# Tuning a minibinder against an SDR family oxidoreductase

The target is an SDR family oxidoreductase from Bacteroidota.

Target sequence: MVADISSLSGIEVLENVIAESGNKLDVLFLNAGIAVFDAIGQVTEEDFDAQFNTNVKGSFFTLQKLLPHLNNGATVLFTSSTVATASNLGSAVYAATKGALNKIAQVAANELVDRQIRLNIVSPGPVKTEGFDRAVASEEAKDYLASAVAMQRLGVPNEIAETVLFLASSKASFIAGTELLVDGGYTNYARK

Starting binder: MRRRSRDDSDEDDEYALELFKEILKLEKERGDKIKVLIAVPPFKNKKFYEEFISLLIENLKSN

The predicted pose of the binder on its target:
């Protein structure tokens, strides 16, 4: 049976797994996101709703349902995207969902301080995954993406994982309520 | 140039799982002993979902 965490029933399945364990979480990393890229004139109502239902609604209610399952002093992280800041063509709806997510995260960060929970936002640039390698047919397409990154390469999942563990650690104890770009200079460098 | 997004549900599932595995690997190597959940988009692939739940349960049990 596959849980659909874009709905309350799917989120409840995940909550029940945690509750039945008898344990609470030290880190909650909200990494929900689907992206459908189209020009504004091509965006369908279905794709609009799917992105908002998963990226915004799903993340909000996952946080809400899991709040009782967080230890005091836990870390919460939201995965946003460089598109919350960079105005990439075709990203209008996806970018809007990440902007909404950023604001939700900022308000939640303020609310959770009484539980000593630090909440931050991670905004990755393009990352090379096994799925990316299979999906991108040509080396030319891969080189084009890398050329848009100031460091001239994609990130790797380990680099995101290292960031997550750093932000969850005591070494980040005074880092709260911020958005951290993990993007090799994709967003803020004038190289495009 | 206009690019159409494709249905990448398996790719998103694979990335989420790959990222979770990396976090758990580093946690073990450092001895951090933290209970971690990565909340991900709906899994459409049953195999990836089952592996994700198994990793979550193992992390919760092992501290």
């Amino acid at each position: 049976m596959v849980a659909d965490i874009s709905s309350l029933s799917g989120i409840e399945v995940l909550e029940n797994v945690i509750a039945e364990s008898g344990n609470k979480l030290d880190v909650l990393f909200l990494n929900a996101g689907i992206a459908v890229f189209d020009a504004i004139g091509q965006v369908t109502e279905e794709d609009f709703d799917a992105q908002f239902n998963t990226n915004v609604k799903g993340s909000f209610f996952t946080l809400q349902k899991l709040l009782p399952h967080l230890n005091n002093g836990a870390t919460v992280l939201f995965t946003s995207s460089t598109v919350a800041t960079a105005s990439n063509l075709g990203s209008a709806v996806y970018a809007a969902t990440k902007g909404a997510l950023n604001k939700i995260a900022q308000v939640a960060a303020n609310e959770l301080v009484d539980r000593q929970i630090r909440l931050n936002i991670v905004s990755p640039g393009p990352v090379k995954t096994e799925g990316f390698d299979r999906a991108v047919a040509s080396e030319e397409a891969k080189d084009y993406l890398a050329s848009a990154v100031a460091m001239q390469r994609l990130g790797v999942p380990n680099e995101i994982a290292e960031t997550v563990l750093f932000l969850a650690s005591s070494k980040a104890s005074f880092i709260a309520g911020t958005e951290l770009l993990v993007d090799g200079g994709y967003t803020n460098y004038a190289r495009k | 140039m206009r690019r159409r997004s494709r249905d990448d549900s398996d790719e998103d599932d694979e990335y989420a799982l790959e990222l979770f595995k990396e976090i758990l690997k580093l946690e073990k190597e450092r001895g951090d002993k933290i209970k971690v959940l990565i909340a991900v988009p709906p899994f459409k692939n049953k195999k990836f979902y089952e592996e994700f739940i198994s990793l979550l349960i193992e992390n919760l049990k092992s501290n």

Every structure and effect described here rests on a computer model's assessment of the interface, not on measurement.

## The binder's loops and first helix

What does R2->Y/K35->S do to the starting design?

Prediction: The pair is harmless, and the start remains the incumbent. In the N-terminal loop, Y2 touches target F37, where arginine had no steady partner. Just before the strand, S35 trades lysine's packing against target N23, K24 and L25 for hydrogen bonds to K24 and D26. Its backbone still pairs with target D26 and V27.

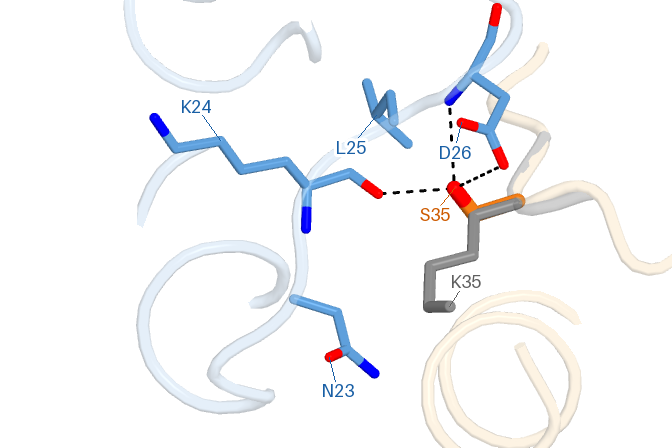
K35->S beside target N23, K24, L25 and D26, with the old side chain gray, the new one orange and target residues blue. Here and below, any dashes link polar atoms that lie close in one sampled model; only those that persist from model to model count as bonds in the text.

How does E14->H, in the first helix, fare?

Prediction: It makes no real difference. A salt bridge to target R134 gives way to a hydrogen bond and packing with target E130, apparently an even exchange.

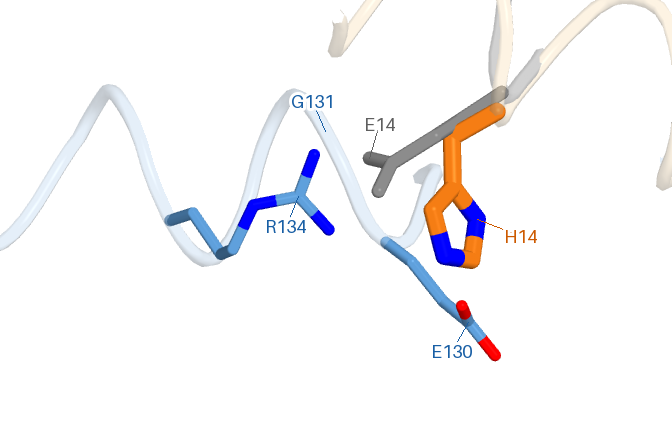
E14->H near target E130, G131 and R134.

What about E14->L?

Prediction: Leucine is harmless too. It rests against target G131 and R134 but cannot form a salt bridge, suggesting that the charge pair contributes little. Glutamate stays.

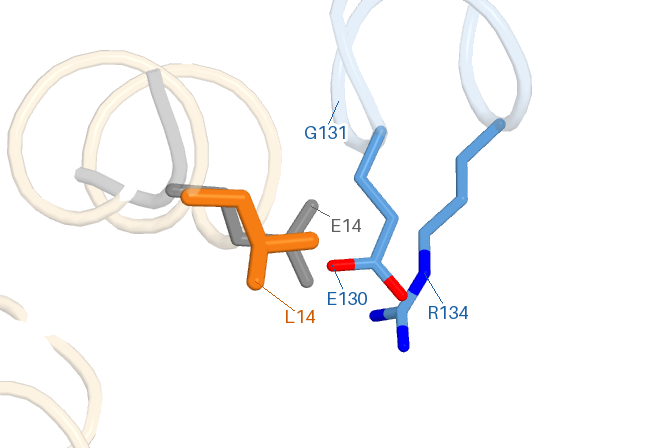
E14->L near target E130, G131 and R134.

## The strand and the loops

What follows from L37->I in the binder's strand?

Prediction: The mutant is level with the incumbent, so L37 remains. Isoleucine reaches target I18 instead of L14, while keeping the packing on L25 and L28 and the backbone bonds to V27 and F29. This greasy patch seems to accept either shape.

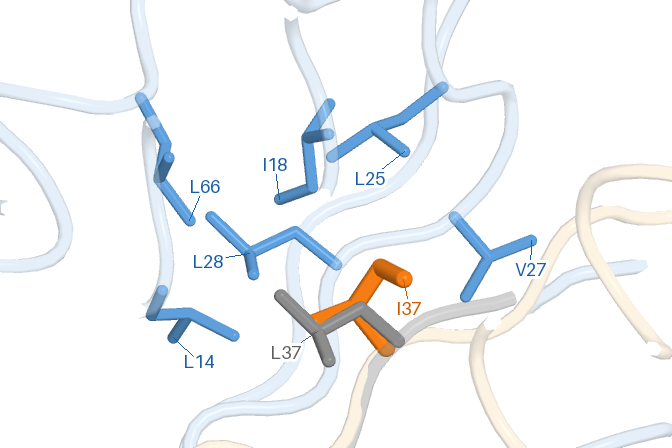
L37->I among target L14, I18, L25, V27, L28 and L66.

What does R2->Y do alone?

Prediction: Nothing changes appreciably, and R2 stays. Neither side chain holds a steady contact here, so the earlier touch on target F37 looks unreliable.

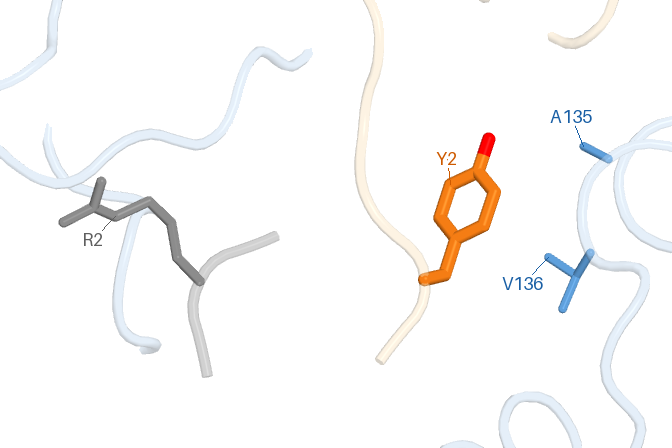
R2->Y near target A135 and V136, with the old binder laid onto the new pose.

How does I34->L, in the loop before the strand, compare?

Prediction: This mutant is a better predicted binder and becomes the incumbent. Isoleucine packed only on target D26, whereas leucine also reaches V27. Binder E27 gains a contact with target L165 too. Leucine branches farther from the backbone, which may let it cover more of the nonpolar surface beside the paired strands.

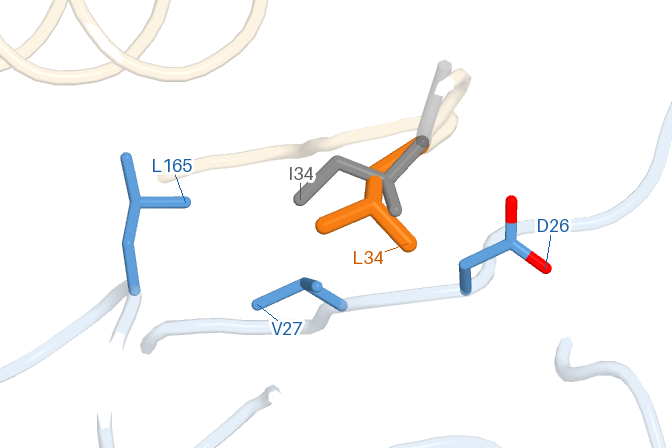
I34->L beside target D26, V27 and L165.

## The N-terminus, first helix and strand

What happens with R3->S/E22->D?

Prediction: The effect is neutral, and neither mutation is kept. Loop position 3 only grazes target F37, before and after. In the helix, the shorter D22 gives up glutamate's hydrogen bond and packing with target N158, at no evident cost.

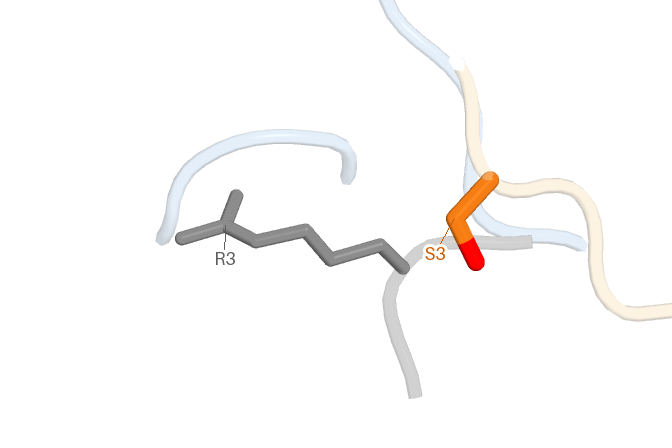
R3->S, with the old binder laid onto the new pose and no target residue close enough to draw.

How does the strand respond to A39->V?

Prediction: The mutation is harmless but is not adopted. Alanine packed only on target L30, while valine also meets I5, L14 and T62 and preserves the backbone pairing. There is evidently room for it, though the added contacts bring no clear gain.

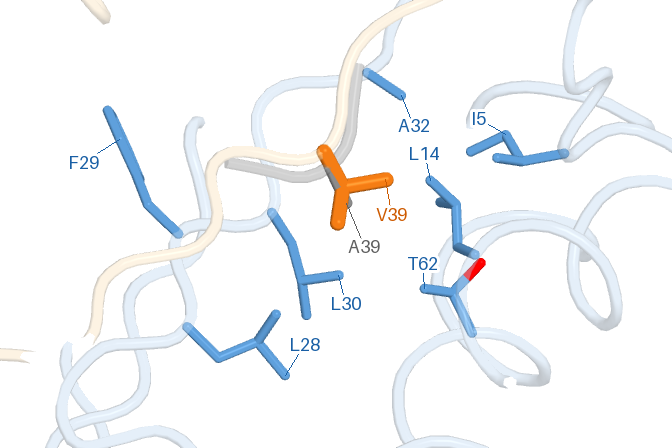
A39->V among target I5, L14, L28, F29, L30, A32 and T62.

What is the effect of R30->T/V40->W?

Prediction: The combination is harmful and is dropped. At the end of the first helix, T30 loses arginine's faint contacts around target E162. Just past the strand, W40 packs on target N31, which valine only brushed, and binder K35 loses its packing on target N23. The lost charge or the bulky ring could be responsible, but neither is tested alone.

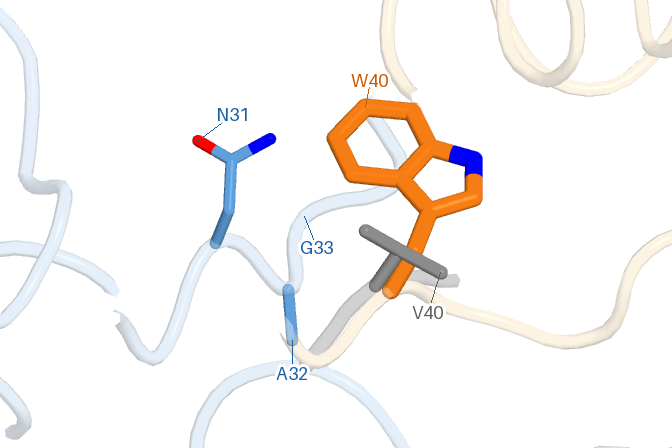
V40->W beside target N31, A32 and G33.

What does R2->Y do now that L34 is present?

Prediction: Again there is no real change, and arginine stays. It only skimmed target F37, and tyrosine finds no lasting partner.

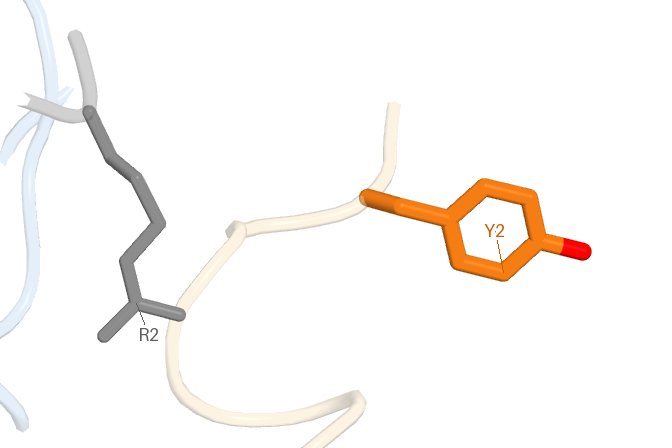
R2->Y, with the old binder laid onto the new pose and no target residue near enough to show.

Where does K35->Q, just before the strand, leave the design?

Prediction: It yields a poorer predicted binder, so lysine is retained. Glutamine keeps the same packing on target N23, K24 and L25 and the same backbone bonds, although binder Y15 loses target P157. The local contacts do not explain the decline. Charge alone is an unlikely reason, since uncharged serine was tolerated alongside R2->Y.

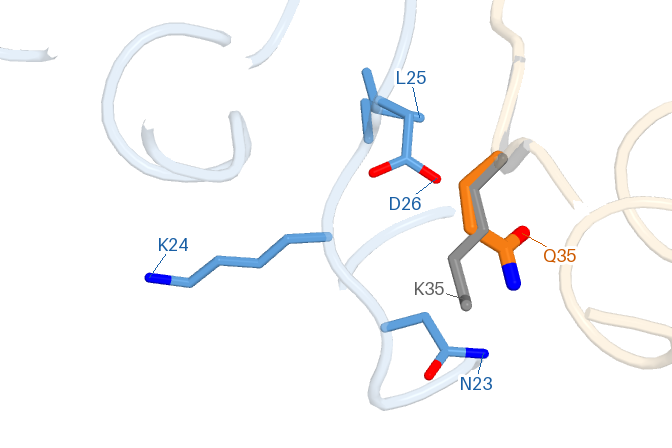
K35->Q beside target N23, K24, L25 and D26.

What comes of I38->M in the strand?

Prediction: Methionine is helpful and joins the incumbent. Both side chains pack on target F29 and N31, and neighboring binder L37 now touches target L14. A flexible, unbranched chain may fit better against the F29 ring, though the unchanged partners leave that uncertain.

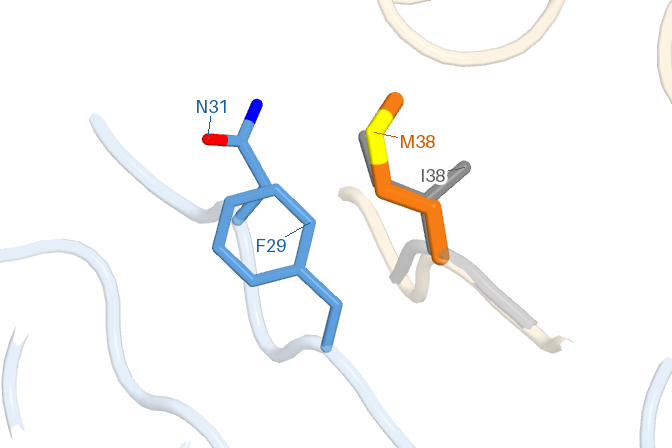
I38->M against target F29 and N31.

How does D7->A, in the N-terminal loop, turn out?

Prediction: It is harmless, and D7 stays. Neither residue has a steady target contact. Nearby, binder R4 gains a salt bridge to target D38, and binder S5 replaces M1 against target F37, without net benefit.

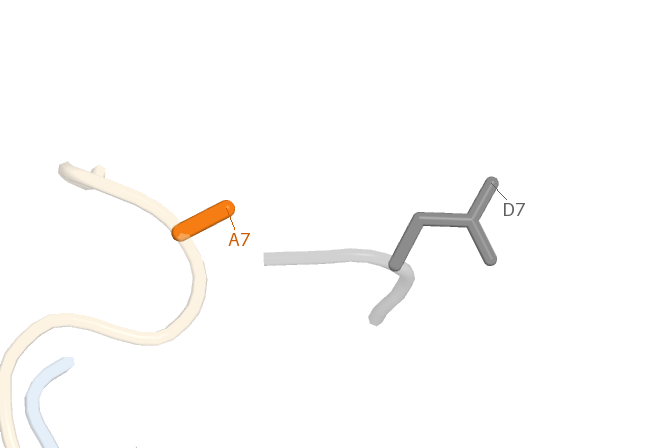
D7->A, with the old binder laid onto the new pose and no target residue within drawing range.

## The first helix and its neighbors

What results from A16->D/A39->V?

Prediction: Together they make a better predicted binder, and both are carried forward. In the helix, D16 accepts a hydrogen bond from target N31, where alanine had no steady contact. V39 again extends the packing from target L30 to I5, L14 and T62. Binder Y15 also gains target V127, and binder L37 gains target I18. Valine alone was neutral on an earlier incumbent, which points toward D16 or cooperation between residues, but D16 is never isolated.

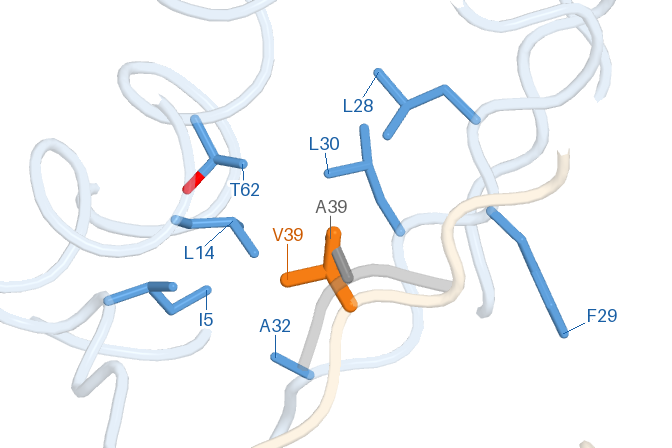
A39->V with target I5, L14, L28, F29, L30, A32 and T62.

And what of E22->D by itself?

Prediction: The mutant matches the incumbent, which keeps E22. Aspartate still packs on target N158 and now hydrogen-bonds to its backbone. Either acid length appears to serve.

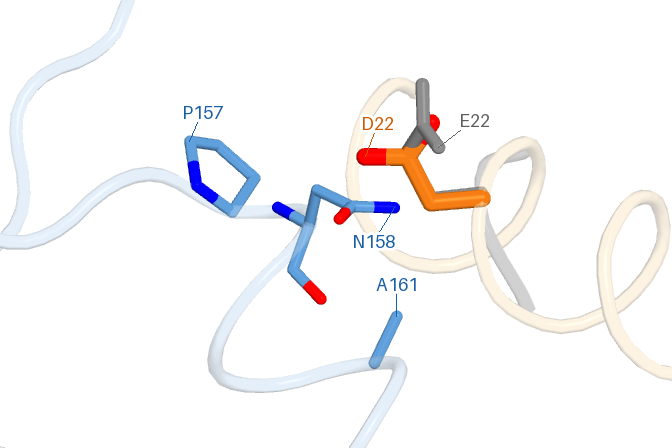
E22->D near target P157, N158 and A161.

What does L34->A/K35->R do in the loop before the strand?

Prediction: The pair is harmful, so L34 and K35 remain. Alanine hardly reaches target D26 and V27, where leucine packed. R35 keeps lysine's contacts and adds a hydrogen bond to target N23. Lost packing at 34 would fit the earlier benefit of leucine, but arginine may share the blame.

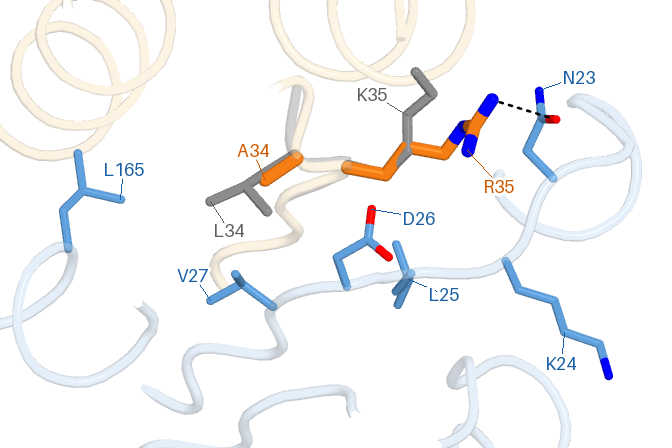
L34->A/K35->R beside target N23, K24, L25, D26, V27 and L165.

How does R4->N/E11->I compare with the incumbent?

Prediction: This combination is helpful, and both mutations are kept. Loop position 4 only brushes the target around A35 and F37 with either residue. In the helix, E11 merely grazed target A135, whereas I11 packs on F132 and A135, a nonpolar surface suited to isoleucine. Binder R2 also gains hydrogen bonds to the backbone of target N31 and G33. The new packing is a plausible cause, though the mutations are not separated.

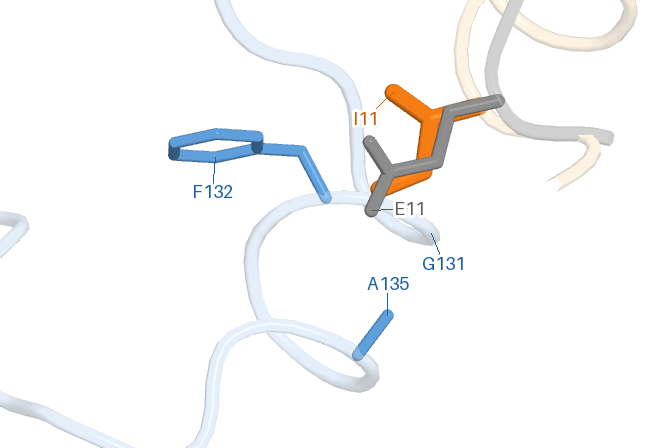
E11->I beside target G131, F132 and A135.

## The whole interface

The best design overall carries R4->N/E11->I/A16->D/I34->L/I38->M/A39->V. It is a far better predicted binder than the start, and its modelled interface is confident.

Final binder: MRRNSRDDSDIDDEYDLELFKEILKLEKERGDKLKVLMVVPPFKNKKFYEEFISLLIENLKSN

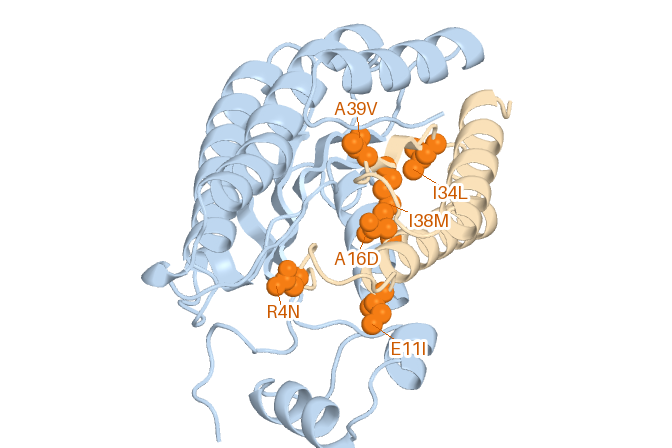
The final complex, with the target pale blue, the binder pale orange and side chains that differ from the start as orange spheres.

The predictions favor a binder whose residues 35, 37 and 39 pair through their backbones with the target from D26 to A32, with nonpolar side chains along that stretch. The clearest preferences are leucine at 34, against target D26 and V27, and methionine at 38, against target F29 and N31. Leucine or isoleucine serves at 37, and valine fits at 39.

In the binder's first helix, Y15, L19, I23 and L26 cover a largely nonpolar target surface that includes F29, P157, A161 and L165, though these positions are never varied. Isoleucine at 11, facing target F132 and A135, and aspartate at 16, facing target N31, are each favored as part of a pair. Binder positions 14 and 22 tolerate the alternatives tried, as do 2, 3 and 7 in the N-terminal loop.

The predictions argue against K35->Q and the combinations L34->A/K35->R and R30->T/V40->W. They also caution against judging a mutation by its new contacts alone, since both of those combinations add contacts and still fare worse.